Scientist: The target is a Fic family protein from Rufibacter sp. LB8, with this sequence: MHKIAFEELYDWAGKYRTTQVQVGLLTPPPPKDIPVLLYQFVDNLNYKLSIAHTEKDHLEVLLYGHYEFVRIHPFNNGNGRTGRLLLNLLALKLGYQPMELYKREGDARGVYIQAMREADKGNFEALKELLRSELTRF

The starting minibinder is: QELSEDEREDLEAMRRFLLAILQILDFGGNPEIKKIAKELFNEEVKEFFKDLVSFSDDDDDDDDDYDLD

Here is the predicted structure of the unmutated complex.
Amino acid sequence: MHKIAFEELYDWAGKYRTTQVQVGLLTPPPPKDIPVLLYQFVDNLNYKLSIAHTEKDHLEVLLYGHYEFVRIHPFNNGNGRTGRLLLNLLALKLGYQPMELYKREGDARGVYIQAMREADKGNFEALKELLRSELTRF
Amino acid sequence: QELSEDEREDLEAMRRFLLAILQILDFGGNPEIKKIAKELFNEEVKEFFKDLVSFSDDDDDDDDDYDLD
């Protein structure tokens, strides 16, 4: 039981997003559900980390950890930035170098954006392949 | 420059969540990795603060980034 970390998440519940929002085709959960969803997210993530042994397992952890956080959209601002940082903390934990999935120059609709849009439709293949192509051992 | 109450709450929410994540991931077994993880954390918190005070471009549902880059 990750009691201290879960208690921190629960005690901070009043500081999460309080309005219903729409992010393109993604309809994030209602604000009232955010504390329990983050609790479940962290618990699931911790379990997936505990049983991840292969590169395939590692990719599933990274995919889940990044996309599920972004889907929950728990904050008013900073969700994308936080999701990318979380991805890199997970990569470090699993033995991989931090990665840069987004493109900064010239293309607001780069490979990362398209992969995330496909994930919003339930198709995770592009995002999984992007993560695989970026995996580099630390 | 001073943050509004809403901006302070946004920053604190992100910061507290990430601190809980750092505790759960527990990089204590590898000091070199722990240092890198803390540097990434501090850099992103600092950049988020900068984005809040500047009111730079806010990304909506059409971007892959839910906040400013």

All structures and outcomes here are computed predictions, with nothing measured in a lab.

In the first step, do the binder swaps R16E and D67A improve predicted binding?

Colleague: No, it is neither better nor worse, so the start remains the running best. In helix 1, E16 rests against target W12 as the arginine does, adding a hydrogen bond. In the tail, A67 trades faint contact with target residues 77 to 80 for equally faint contact with R109 and I113.

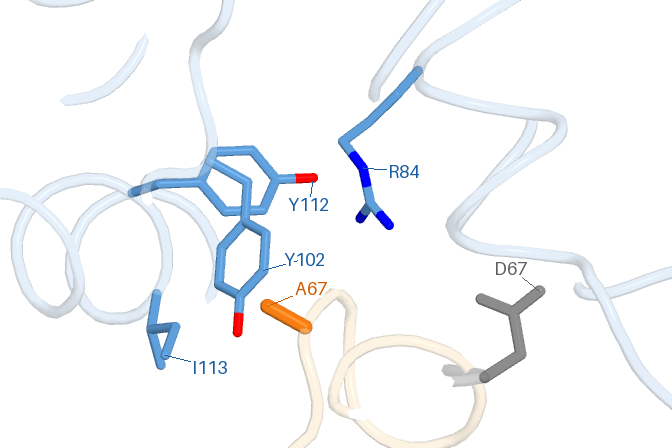
D67A near target R84, Y102, Y112 and I113, with the old binder overlaid on the new pose; close-ups show old side chains gray, new ones orange and target residues blue. The close-ups each come from a single predicted structure, whose polar contacts are dashed; only those that persist from model to model count as bonds in the text.

Scientist: Does the E47D, D61F variant gain or lose predicted affinity?

Colleague: It gains, and becomes the running best. Residue 47, in helix 2, only grazes target R81 before and after, and tail residue 61 has no stable contact either way. Binder M14 and E44 now pack against R81, but the contacts don't explain the gain.

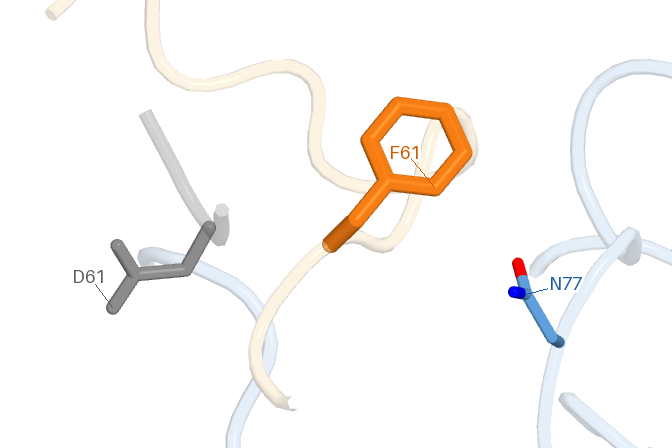
D61F and target N77, with the old binder overlaid on the new pose.

Scientist: Do I21Y and D51N improve the modelled fit?

Colleague: No, predicted binding worsens greatly. Binder I21 sits against target L86; tyrosine also reaches V42 and L45 and hydrogen-bonds to N46, and the binder shifts. N51 gives up a salt bridge to target R81. The ring may be too bulky, though the swaps aren't separated.

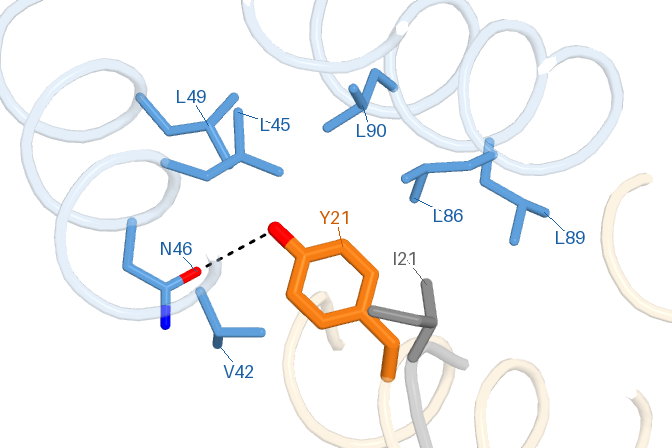
I21Y among target V42, L45, N46 and L86.

Scientist: Is the D10E, R16A, I33K variant predicted to be better, worse or the same?

Colleague: Far worse. The longer E10 moves from target N77 to F75 and N76, while A16 loses target W12. K33 keeps the isoleucine's contacts with target L92 and F138, adding a hydrogen bond to the L92 backbone. The binder moves, and its M14 leaves target R81 and T82, so new hydrogen bonds may come at the cost of packing.

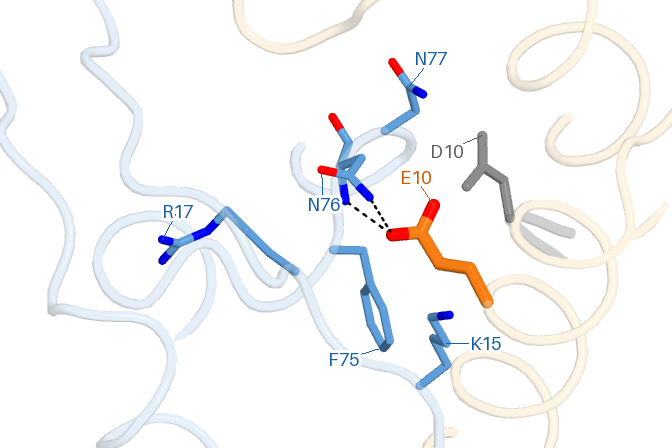
D10E beside target F75, N76 and N77.

Scientist: Could A37L with F48Y boost binding?

Colleague: No, the prediction is a large drop. Binder F48 lies against target N77, G78 and R81, and A37 skims L89 and L92. In the altered pose, neither replacement holds a contact. The added bulk may keep helix 2 from settling.

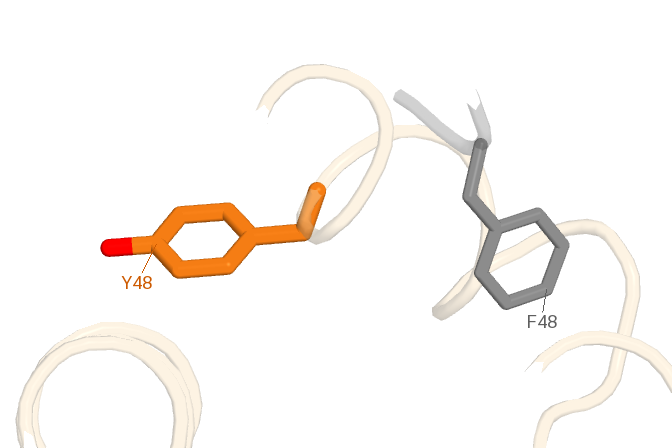
F48Y, with the old binder overlaid on the new pose and no target residue near enough to draw.

Scientist: How would you categorise F17Y, I21F and E44M together?

Colleague: Strongly affinity-reducing, as modelled. Binder F17 nestles against target F69, F75 and T82; tyrosine loses T82 and reaches L9 and L38, bringing a hydroxyl into oily surroundings. F21 spreads from target L86 to V42 and L45, much as Y21 does. M44 keeps the packing on target R81 and L85 without the salt bridge. Any of these could contribute.

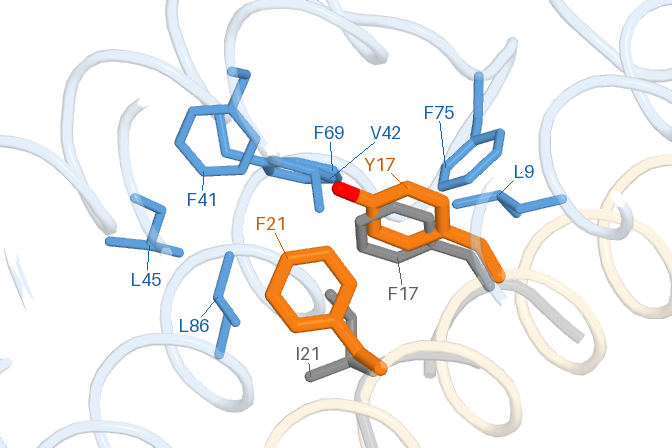
F17Y and I21F among target L9, V42, L45, F69, F75 and L86.

Scientist: Do L40F and D63L represent an improvement?

Colleague: No, a large predicted regression. F40 extends from target P98 to L85 and N88, but binder I33 loses target L92, perhaps because the ring crowds helix 2. In the tail, D63 forms a salt bridge with target R81, whereas leucine finds no lasting partner.

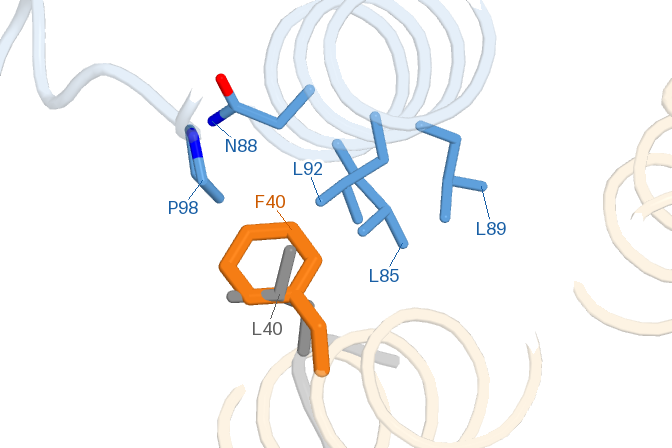
L40F beside target L85, N88 and P98.

Scientist: Is affinity expected to rise or fall with L22E, I24Y and A37L?

Colleague: To fall sharply. E22 puts a charge where leucine packs against target L89, and that contact fades. Y24 turns a light touch on target V42 and N46 into broad contact, while L37 presses on L89 and L92. The binder shifts, and its F48 loses target N77 and G78, so more local contact need not mean a better overall fit.

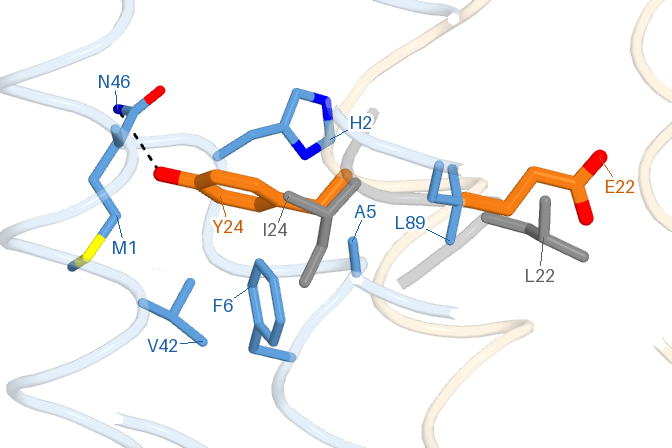
I24Y and L22E with target M1, F6, V42, N46 and L89.

Scientist: Do A37V and L52R make the surfaces more complementary?

Colleague: No, modelled binding worsens. V37 packs against target L89, which alanine only skims, and R52 loses leucine's slight contact with target N77. The binder moves, drawing its M14 and L18 off target T82. Enlarging residue 37 again accompanies a shift, suggesting little room there.

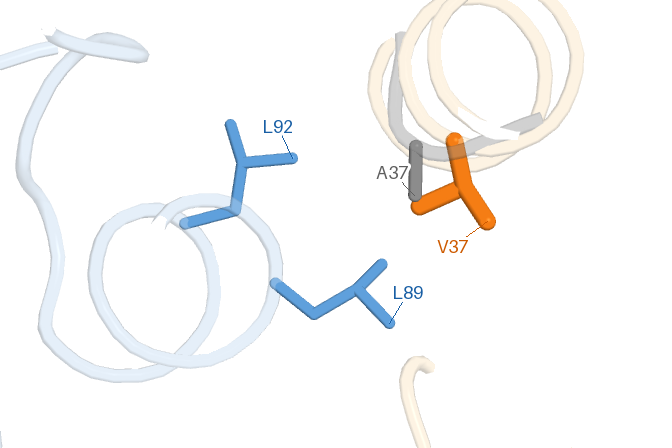
A37V beside target L89 and L92.

Scientist: How does the E9Q, F17E, Y66W variant compare with the running best?

Colleague: Far worse in the prediction, with no reliable placement from which to read new contacts. It removes E9's salt bridge to target K15 and replaces Y66, which hydrogen-bonds to target D120 and packs against V23, I113 and M116. It also puts a charge at F17's hydrophobic site, a plausible but unisolated cause.

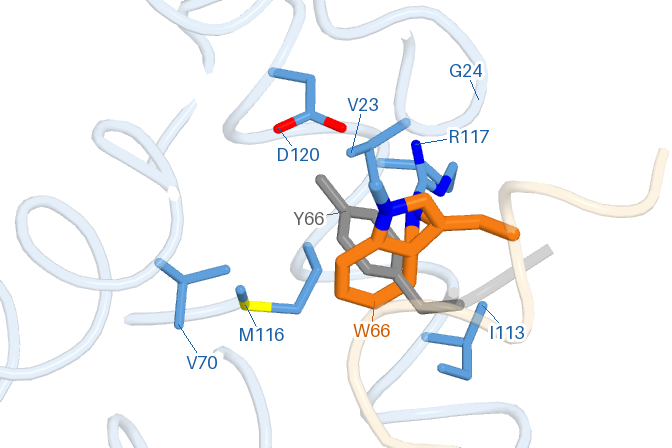
Y66W with target V23, I113, M116 and D120.

Scientist: Might Q23R, L52D and D64E strengthen binding?

Colleague: No, they are predicted to weaken it. Residue 23 goes from no regular contact to brushing target A5 and E8, and D52 drifts from target N77. Binder D64 hydrogen-bonds to the backbone of target G78, N79 and G80, but glutamate holds none of this. That loop may need the carboxylate at aspartate's shorter reach.

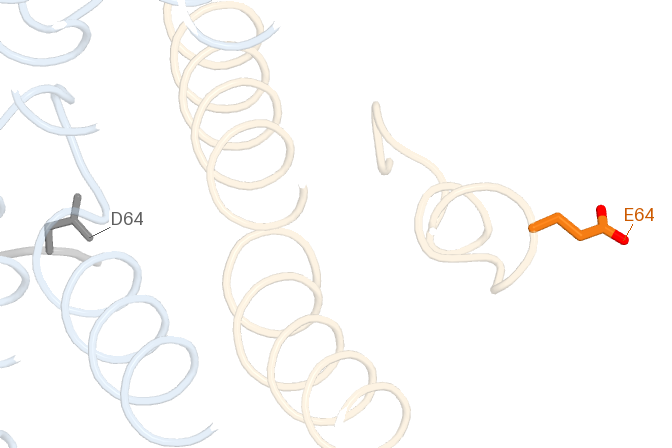
D64E, with the old binder overlaid on the new pose and no target residue within drawing range.

Scientist: Is F17L with F48Y affinity-enhancing, reducing or neutral?

Colleague: Heavily reducing, by the prediction, and the binding pose is too uncertain to interpret. Leucine is hydrophobic but may not replace F17's flat ring against target F69 and F75. However, F48Y also appears in an earlier large loss, so it could be responsible.

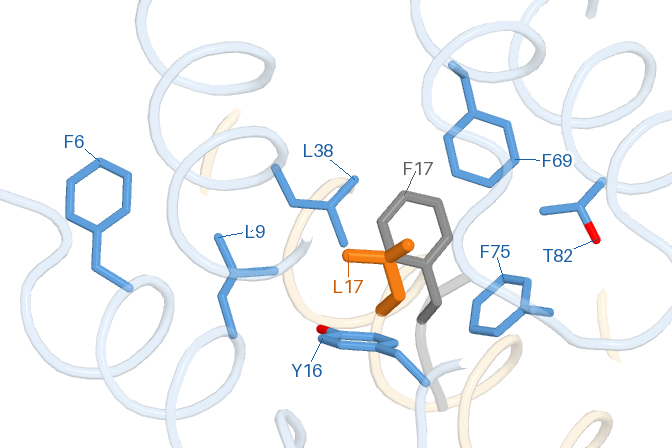
F17L among target L38, F69, F75 and T82.

Scientist: Are F41L, F48I and D64P an improvement?

Colleague: No, predicted binding regresses a long way, and the binder shifts. Residue 41 only grazes target L85 either way. I48 keeps target R81 but loses N77 and G78. Proline has no carboxylate to replace D64's hydrogen bonds to the target loop, and loses them as glutamate does.

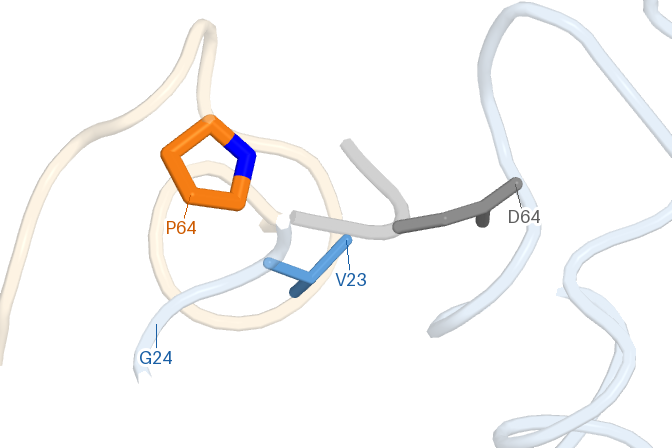
D64P with target V23 and G24, the old binder overlaid on the new pose.

Scientist: Do D10Q and D67G gain or lose affinity?

Colleague: They lose a great deal of predicted affinity. Q10 leaves target N77 and hydrogen-bonds to the backbone of K15, Y16 and N76, while binder M14 loses target R81. G67 gives up a salt bridge that the aspartate makes with target R117 in the running best. As with E10, a longer side chain may unsettle helix 1.

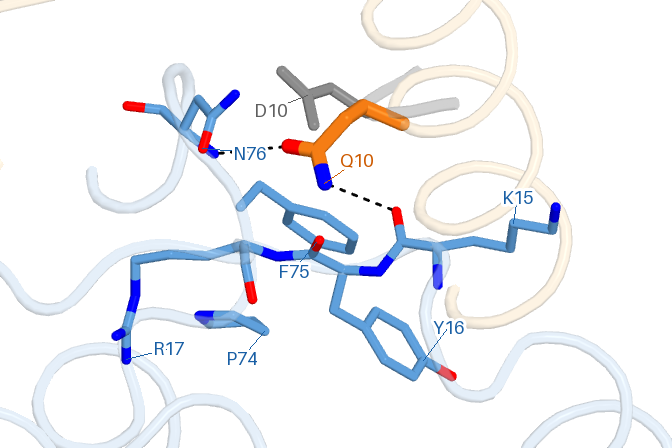
D10Q with target K15, Y16 and N76, the old binder overlaid on the new pose.

Scientist: Do F17A and E44Q improve the fit?

Colleague: No, computed binding is much poorer, and no dependable pose emerges. Alanine removes the ring that meets target F69, F75 and T82, and glutamine removes the charge paired with target R81. Every replacement of F17 so far accompanies a large loss, though always alongside other swaps.

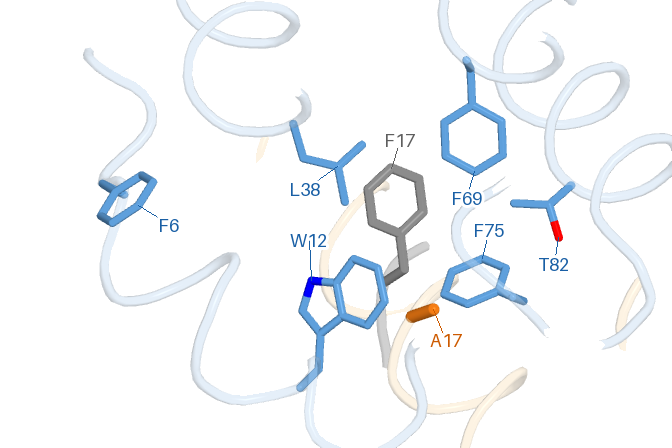
F17A among target F69, F75 and T82.

Scientist: Is the L18S, E44T, F48I variant better, worse or the same?

Colleague: Better in the prediction, and it becomes the running best. S18 only brushes target T82 and L85, where leucine packs. T44 still meets target R81 and L85 without a salt bridge, and I48 keeps G78 and R81. Binder D10 gains target F75 and N76. Smaller side chains may let the helices settle together, but no swap earns the credit alone. Losing E44's charge or introducing I48 therefore need not explain the earlier losses.

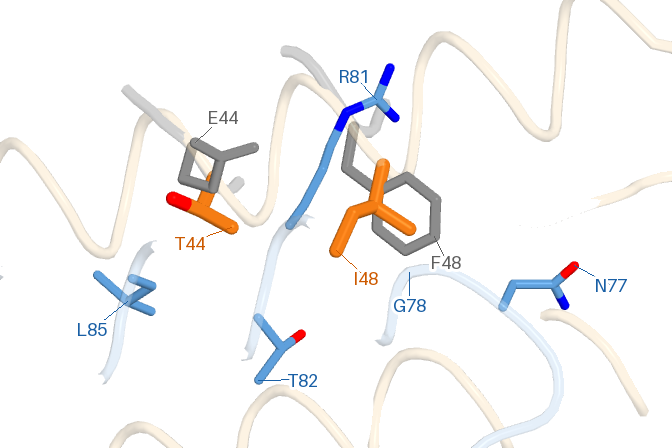
F48I and E44T with target G78, R81 and L85.

Scientist: Could I33K with D63S boost binding?

Colleague: No, it is expected to stay level despite a shift in pose, so neither is kept. K33 again preserves packing on target L92 and F138, probably through its long carbon chain, and hydrogen-bonds to the L92 backbone. S63 loses the aspartate's hydrogen bond to target G80. This points toward D10E or R16A in the earlier loss involving K33, although the background differs.

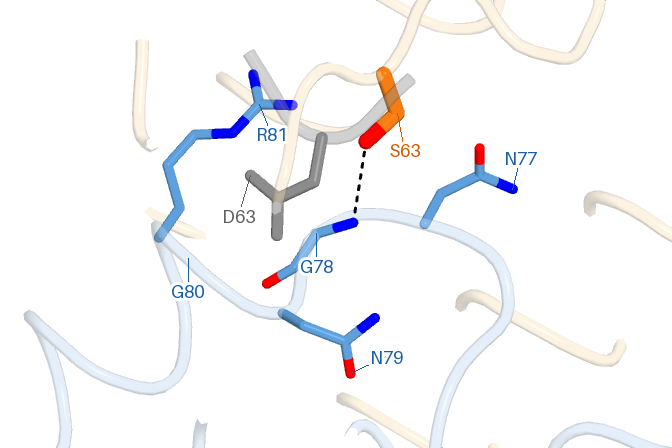
D63S near target N77, G78, N79, G80 and R81.

Scientist: Which category do L40H and D67P fall into?

Colleague: Affinity-reducing, as predicted. H40 keeps leucine's contact with target P98 but is more polar. P67 trades a faint touch on target R117 for packing on I113. Binder D10 loses its hydrogen bonds to the backbone of target N76 and N77, but the contacts offer no clear cause.

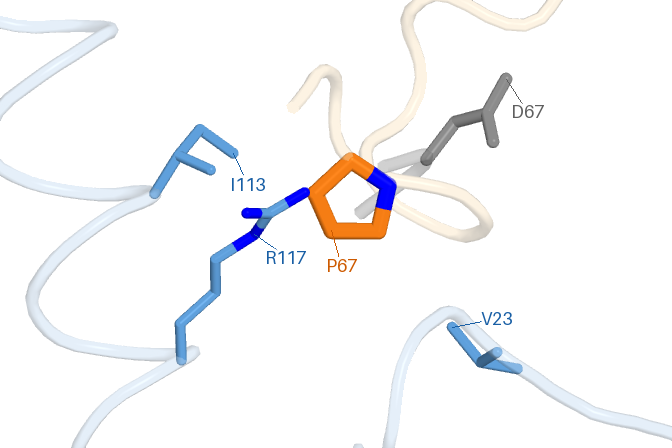
D67P with target V23, I113 and R117.

Scientist: Do I24R and D51A improve binding?

Colleague: No, it is predicted to be about the same, so they aren't kept. R24 exchanges packing on target H2 and A5 for contact with I4 and a salt bridge to E8. A51 loses its salt bridge to target R81. The effects may cancel, or both may be minor, which would point toward I21Y in the earlier loss involving D51N.

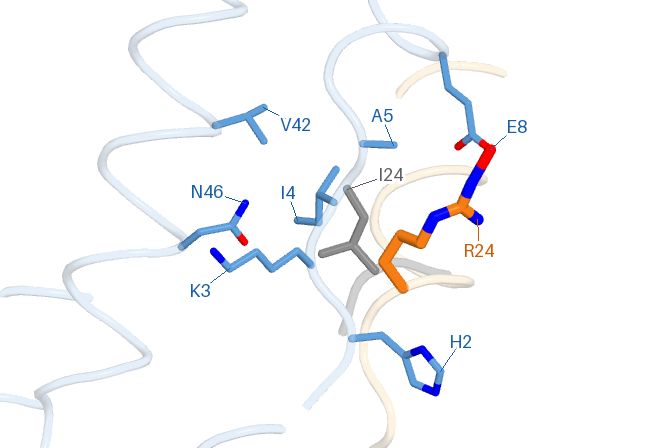
I24R with target H2, I4, A5 and E8.

Scientist: Which design comes out best overall?

Colleague: The one carrying E47D, D61F, L18S, E44T and F48I. It is predicted to bind far better than the start, with a confidently modelled interface. Its sequence is: QELSEDEREDLEAMRRFSLAILQILDFGGNPEIKKIAKELFNETVKDIFKDLVSFSDDDDFDDDDYDLD

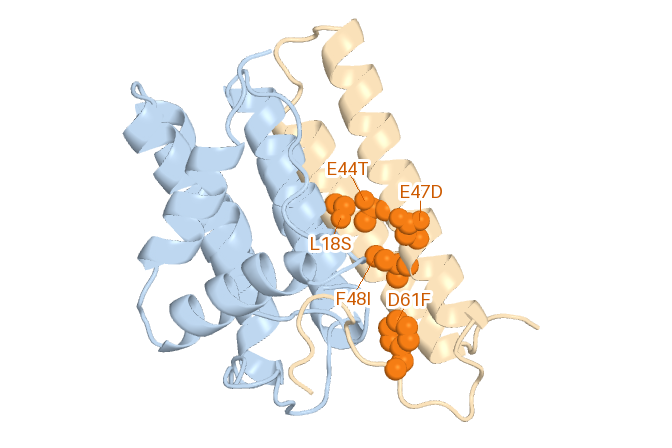
The final complex, with the target pale blue, the binder pale orange and side chains that differ from the start as orange spheres.

Scientist: What does this target want from a binder?

Colleague: The predictions favor a hydrophobic face on helix 1, centred on binder F17 against target L9, L38, F69 and F75. Binder M14 meets target F75 and T82, while I21, L22, L25 and F27 cover the stretch from target L86 to K93. On helix 2, binder I33, I36 and L40 meet target L92, F138 and P98, with lysine apparently tolerated at 33.

Near target R81, T82 and L85, they favor the compact binder set S18, T44 and I48, and salt bridges from 44 and 51 appear dispensable. They also favor keeping aspartate at binder position 10, by target N76 and N77, and more tentatively at 64, whose loop contacts aren't evident in the final model.

The predictions weigh against replacing binder F17, rings at 21 or 40, anything larger than alanine at 37, tyrosine at 48 and a charge at 22. Since the swaps always come in groups, each preference remains an inference.